User: The target is a DUF3841 domain-containing protein from Bacteroidota, possibly just one domain of it.

Target sequence: MQIRKNKNLLRKTWTNLRAEISKVIAEKQIVEADFRPLSIYENWEQIEEKVYQTFCNSINSKKRPVWLWTNFKLDTFSLSNLQNRPEVYLDKLVEKNEKIWYVVNETINECNKLWFYEGKIKSIQIVINETWFDELYLISKKYEWLICINHHDCIIATGNFMPDRLRKLELEKELK

Starting 71-residue minibinder: SDEERRALFRALRELRHEISRARDFEEMEEIHEKYKKEMLKIIGDKEFIDALMEYLKQRDKKYFFERFFNQ

The two are predicted to dock like this:
């Protein structure tokens, strides 16, 4: 018998991540060109499948890992024990004008669902700073690299060149 | 309120960050107690904060054990 009473209480009172993000977009006057949810006509399921196929070790159509970051198969570098919250460094890793996928979950209210957005890094950082997340992922639209901030504040870079960019930031002590 | 919710998110974010830097179990427990007190000042709902803290403590204990002891 697990302690479901506390989980149920949290689910009843916890906020809706999508609603929180929508509020931030409106409050910060973030234009659609800089950050937006995917429309119902955009195939987020194909994006999700491409992310798994490109970055993760196994493709289990019936069971996917709860945490993508435990299953990366490409060159990977991670950092923990950072002086500042890892999301403040993201604009040093991602080019200012590059449009990327922002994928996020929150496990108290939304369970294991991943929610897909498109945006530029500065606007993404505003959203991150004003909302709660368990795991977040930034993915190159060309699927060349992926950056994860997990629920332990570990920043993980995988794929092409992004692990080296993260290594460079650490070596140059810009992670302060 | 929206103000209280945003303050709660900020406190939770700082808690996670401090836990990520904790060096041992005693420091982790001190951090959890510190932020429980802070969050109670923000949100007067003791039952909710107690449930939230229990959830976080369980998750952080598993993480700490896996990070430092589980080989």
């Amino acid at each position: 018998m697990q302690i479901r009473k506390n989980k149920n209480l949290l689910r009843k009172t916890w906020t809706n991540l999508r609603a929180e993000i929508s509020k931030v977009i409106a409050e910060k006057q973030i234009v659609e060109a800089d950050f937006r949810p995917l429309s119902i006509y955009e195939n987020w399921e194909q994006i999700e499948e491409k992310v798994y196929q490109t970055f993760c070790n196994s493709i289990n159509s019936k069971k996917r890992p709860v945490w993508l970051w435990t299953n990366f198969k490409l060159d990977t570098f991670s950092l923990s024990n950072l002086q500042n919250r890892p999301e403040v460094y993201l604009d040093k890793l991602v080019e200012k004008n590059e449009k990327i996928w922002y994928v996020v979950n929150e496990t108290i209210n939304e369970c294991n669902k991943l929610w897909f957005y498109e945006g530029k890094i500065k606007s993404i950082q505003i959203v991150i700073n004003e909302t709660w997340f368990d795991e977040l992922y930034l993915i190159s639209k060309k699927y060349e690299w992926l950056i994860c901030i997990n629920h332990h504040d570990c920043i993980i870079a995988t794929g092409n060149f992004m692990p080296d960019r993260l290594r460079k930031l650490e070596l140059e002590k810009e992670l302060k | 309120s929206d103000e209280e919710r945003r303050a709660l998110f900020r406190a939770l974010r700082e808690l996670r960050h401090e836990i990520s830097r904790a060096r041992d179990f005693e420091e982790m427990e001190e951090i959890h107690e510190k932020y429980k007190k802070e969050m109670l000042k923000i949100i007067g709902d003791k039952e909710f904060i107690d449930a939230l803290m229990e959830y976080l403590k369980q998750r952080d204990k598993k993480y700490f054990f896996e990070r430092f002891f589980n080989q």

What is the site like?

Reply: It combines hydrophobic target residues (L10, W14, W132, F133) with acidic ones (E20, E27, E87, E130, D134, D153) and a loop from N81 to R85. The binder meets it with helices 1 and 3. All structures and binding outcomes here come from computation, not from experiment.

User: The first candidate makes the binder replacements R5W and F48L. What happens?

Reply: R5, in helix 1, touches target T15 and pairs with E20, close to the like-charged K23; F48, in helix 3, contacts target L10, T13 and W14. The candidate comes out ahead in the prediction, and both replacements are kept. W5 lies across target T13, W14 and T15, while L48 retains only T13. Broader packing and less repulsion at position 5 may explain the gain.

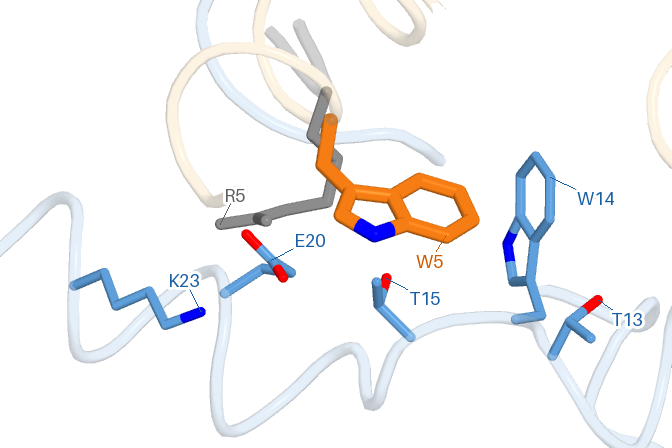
R5W near target T13, W14 and T15, with the old side chain gray, the new orange and target residues blue. These views use one predicted model apiece and draw its polar contacts as dashes; the text follows the consensus of the predictions, so the two can differ.

User: What about R6K with L52W?

Reply: R6 forms salt bridges with target E27 and E130; L52, in helix 3, touches target L10 and W14. Predicted binding is greatly reduced against the best design so far. K6 loses target E130 and W52 trades W14 for I108; either loss could be responsible.

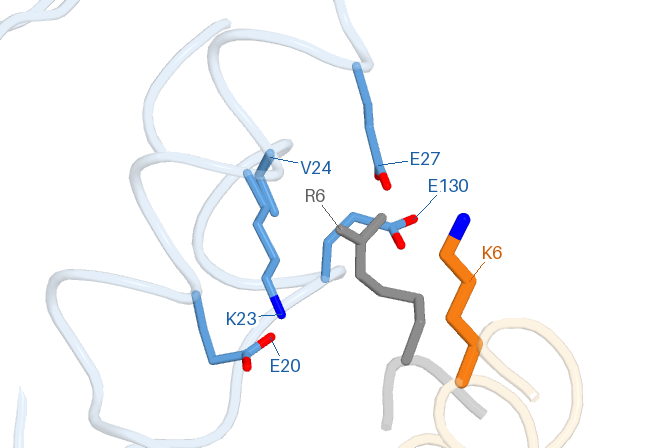
R6K near target E27 and E130.

User: And E3K with F9H, both in helix 1?

Reply: E3 has no lasting contact, while F9 rests against target W14, T15, E20, T131 and W132. This candidate is superior by the score and becomes the best design so far. H9 hydrogen-bonds to target T15 and still touches W132. K3 makes no lasting contact, though its charge may suit the acidic site.

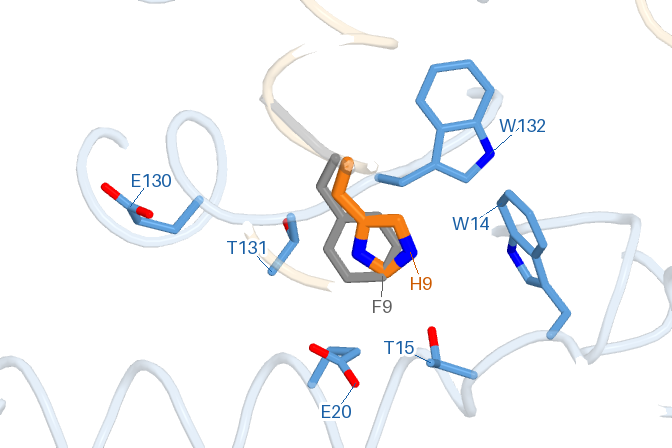
F9H near target T15, E20 and W132.

User: From there, R16Y with L52H?

Reply: R16, in helix 1, pairs with target D153 amid W132, F133, H151 and H152; L52 covers target L10 and W14. The predicted effect is strongly negative. Neither new side chain can be placed reliably, so contacts offer no explanation.

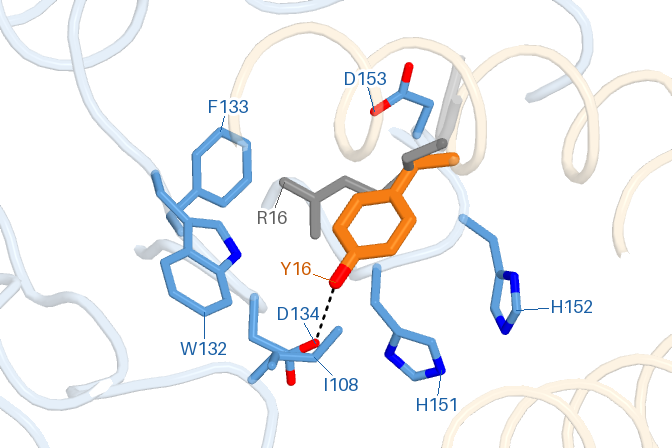
R16Y near target W132, F133 and D153.

User: How about R16P with A51M?

Reply: R16 bridges to target D153, and A51, in helix 3, touches target N6 and L10. The candidate falls far behind in the prediction. P16 only grazes target H151 and D153, while M51 meets target N6 and L9. Proline probably both empties the site and strains the helix.

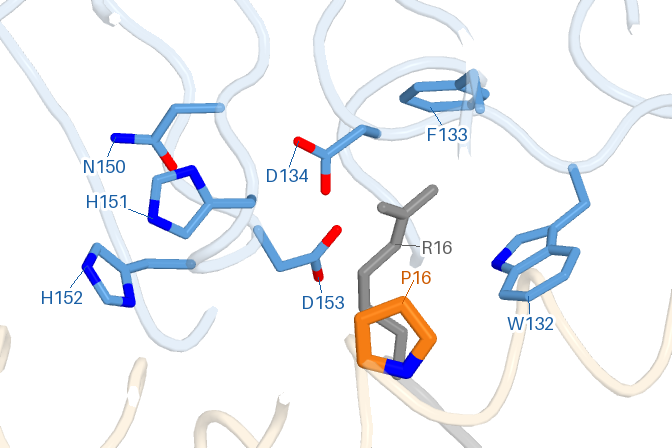
R16P near target H151 and D153.

User: What do H17M and Y63T do?

Reply: H17, in helix 1, hydrogen-bonds to target Q83's backbone; Y63, in helix 3, touches target H152. Predicted binding is reduced. T63 keeps its contact, but M17 lies along the loop without that bond, and binder R21 loses target N81. A looser hold on the loop is a plausible cause.

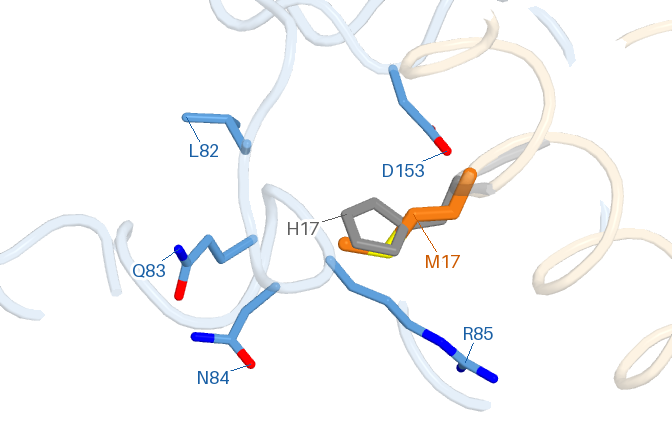
H17M near target L82, Q83 and R85.

User: And R13Y with R16Y?

Reply: Both helix 1 arginines pair with target D153, and R13 also with E87. The candidate is far inferior by the score. The tyrosines hydrogen-bond to target E87 and the backbone of D134, N150 and H151, but neutral rings apparently cannot substitute for the salt bridges.

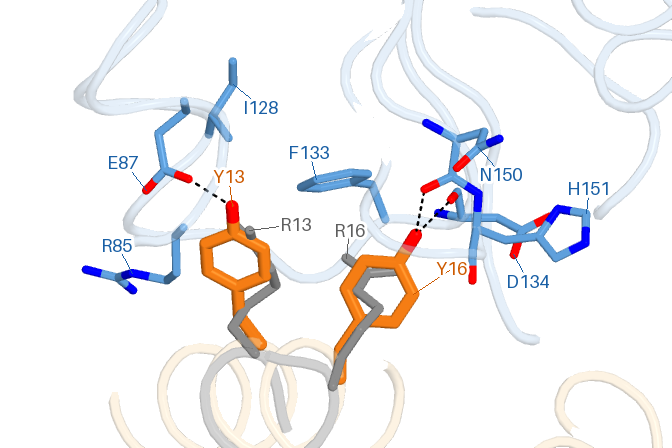
R13Y and R16Y near target E87, F133 and H151.

User: What about H9N with D60S?

Reply: H9 hydrogen-bonds to target T15, and D60, in helix 3, to target H151. The predicted effect is negative. N9 touches only target W132 and S60 has no lasting partner, so the smaller side chains may lack reach.

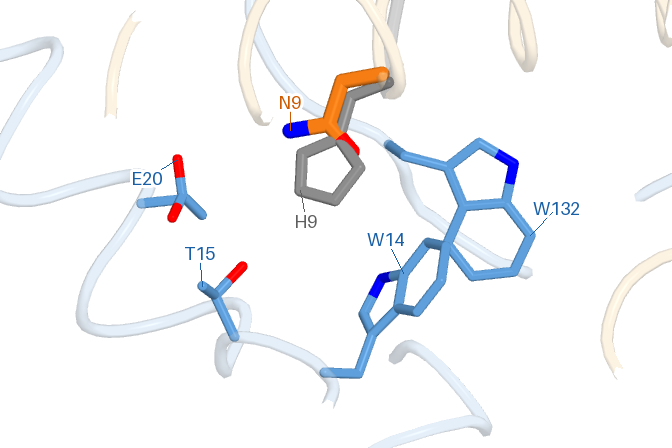
H9N near target T15 and W132.

User: How does W5R with H17R fare?

Reply: W5 covers target T13 to T15, and H17 meets target Q83 to R85. Predicted binding is sharply reduced. R17 keeps the backbone bond but loses target N84; R5 pairs with target E20, close to K23. Lost tryptophan packing probably contributes, and binder H9 also lets go of T15.

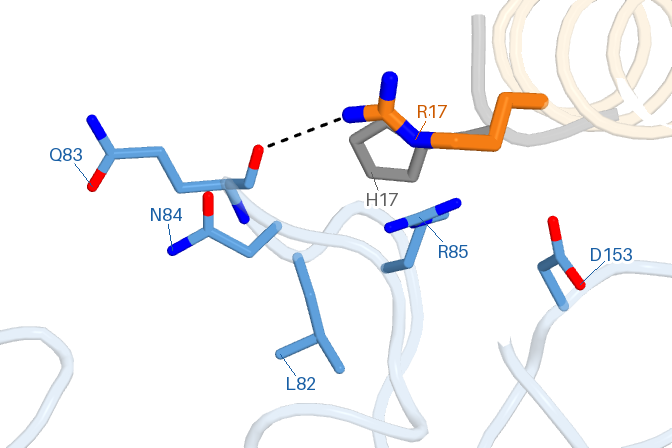
H17R near target Q83, N84 and R85.

User: And H17V with R21M?

Reply: These helix 1 residues bond to the target loop's backbone, H17 at Q83 and R21 at N81 and L82. The candidate comes out far behind in the prediction. Both new side chains merely brush the target, and neither can donate those hydrogen bonds, which likely explains the drop.

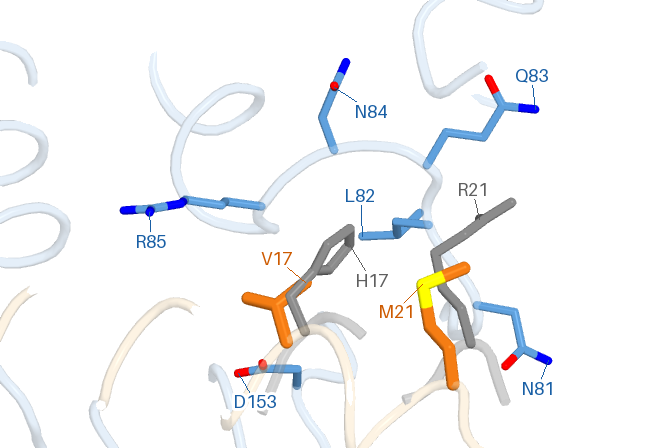
H17V and R21M near target N81, L82 and Q83.

User: What happens with R10T and L56M?

Reply: R10, in helix 1, pairs with target E130; L56, in helix 3, scarcely reaches target W132. Predicted binding is essentially unchanged, and neither replacement is kept. T10 loses the salt bridge and M56 stays marginal, suggesting that this bridge is dispensable.

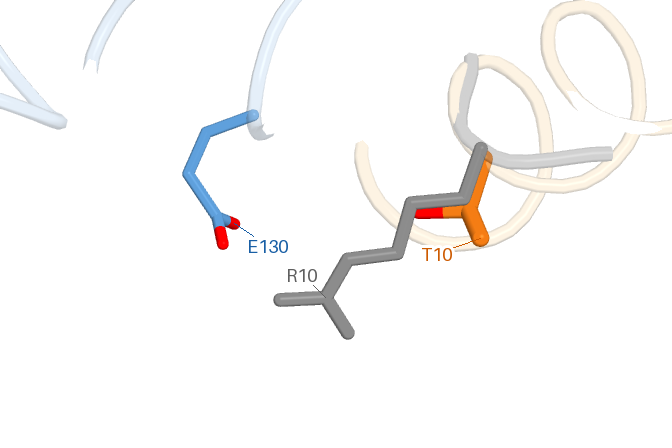
R10T near target E130.

User: What about W5R with H9N?

Reply: W5 spans target T13 to T15, and H9 bonds to T15. The candidate is inferior by the score. R5 finds target W14, E20 and the T15 backbone, while N9 shifts to target E130 and T131. These contacts seem not to compensate for the two rings.

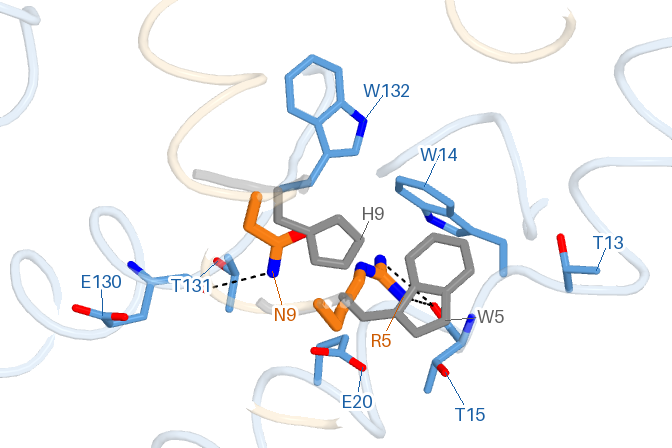
H9N and W5R near target W14, T15 and E20.

User: And H9F with L40I?

Reply: H9 touches target T15, E20 and W132; L40, in helix 2, has no lasting target contact. The candidate is about level in the prediction and is not carried forward. F9 retains those neighbours and adds target T131, while I40 stays uninvolved. Packing may offset the missing hydrogen bond, so histidine alone cannot be credited with the earlier gain.

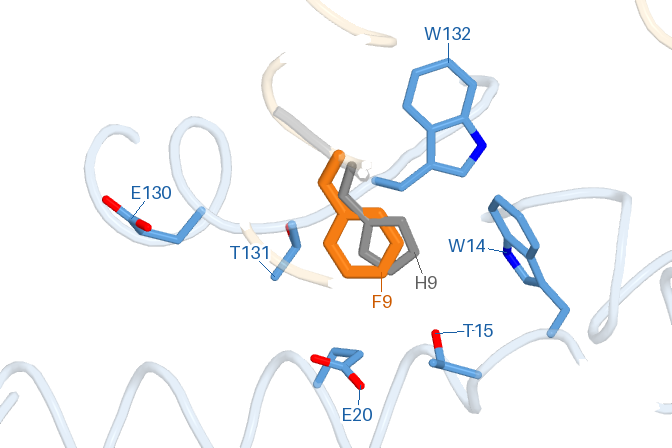
H9F near target T15, T131 and W132.

User: What if H9F comes with W5R?

Reply: H9 again starts bonded to target T15, with W5 over T13 to T15. The predicted effect is strongly negative. F9 packs much as in the previous candidate, while R5 pairs with target E20 beside K23. That comparison points to losing W5 as the main cost.

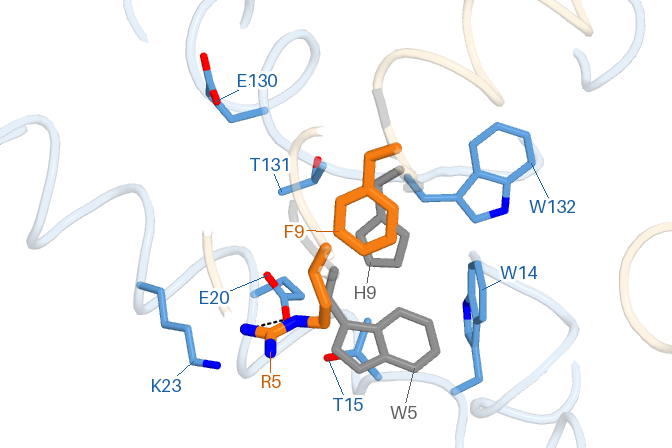
H9F and W5R near target T15, E20 and K23.

User: How about R6E with L12V?

Reply: R6 pairs with target E27 and E130; L12, also in helix 1, touches target W14 and W132. The candidate is far inferior by the score. V12 keeps both tryptophan contacts, but E6 has no partner. Placing an acid beside acids is the likelier problem.

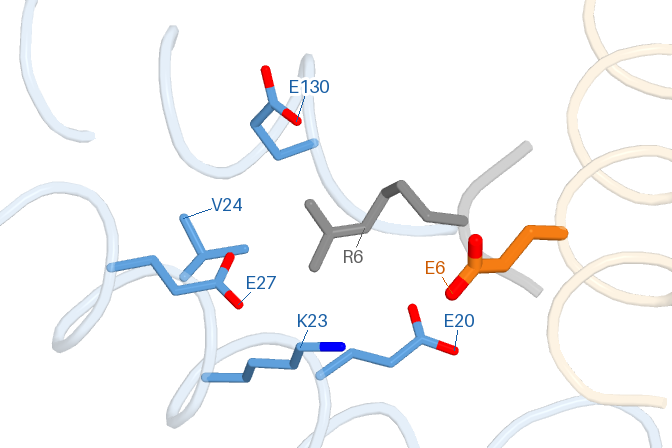
R6E near target E27 and E130.

User: And R6P with H9Y?

Reply: R6 holds those same target glutamates, and H9 bonds to target T15. Predicted binding is reduced. Y9 preserves that bond and adds target W14, whereas P6 loses both salt bridges, which probably accounts for the decline.

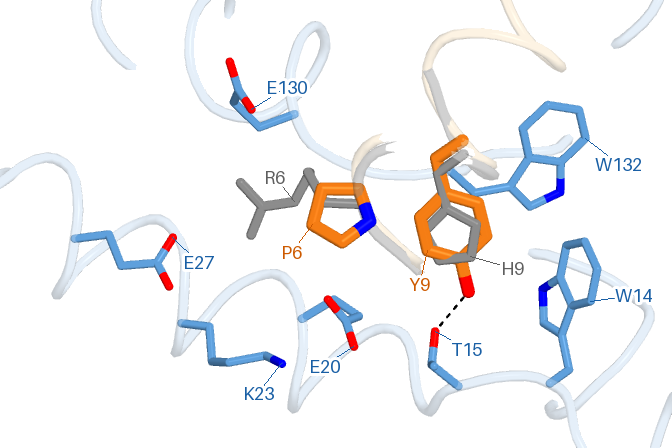
H9Y and R6P near target T15, E27 and E130.

User: What do R16K and D60Y do?

Reply: R16 pairs with target D153, and D60 bonds to target H151. The candidate is roughly equal by the score, so the best design so far stands. K16 keeps the salt bridge and bonds to the backbone of target D134 and N150; Y60 bonds to target W132. Retaining positive charge at 16 may be what matters.

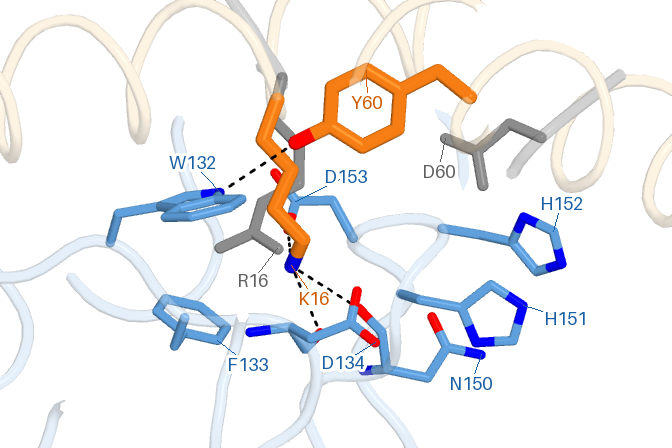
R16K and D60Y near target W132, D134 and D153.

User: What about H9N with R21Q?

Reply: H9 bonds to target T15, and R21 to the backbone of target N81 and L82. The candidate comes out behind in the prediction. N9 keeps only target W132, and Q21 only its bond to L82. Either loss could contribute.

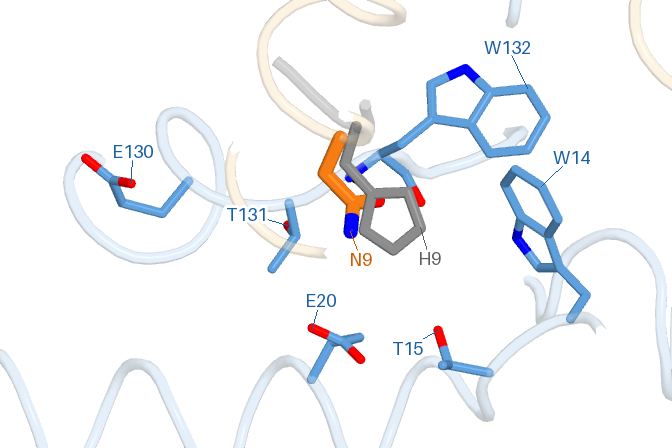
H9N near target T15, E20 and W132.

User: Which design is best overall, and what does this target want?

Reply: The best carries E3K, R5W, F9H and F48L. Its predicted binding is greatly improved over the start, and its interface is modelled with confidence.

Final sequence: SDKEWRALHRALRELRHEISRARDFEEMEEIHEKYKKEMLKIIGDKELIDALMEYLKQRDKKYFFERFFNQ

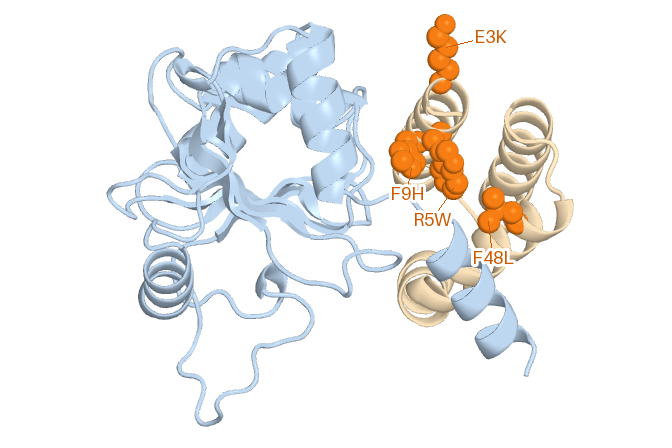
The final complex, with the target pale blue, the binder pale orange and side chains differing from the start as orange spheres.

Because replacements come in pairs, individual preferences are inferences. The predictions favor an interface carried by binder helix 1: tryptophan at 5 over target T13 to T15, and histidine or phenylalanine at 9 against target T15 and W132. They favor positive charges facing the target's acids, with arginine at 6 for E27 and E130, arginine at 13 for E87 and D153, and arginine or lysine at 16 for D153. Binder H17 and R21 supply hydrogen bonds to the target loop, while L12 and helix 3's L52 provide hydrophobic cover for target W14.

They disfavor candidates with proline in helix 1, arginine at 5, an acid at 6, asparagine at 9, neutral residues at 16, or hydrophobic side chains in place of the hydrogen-bond donors at 17 and 21.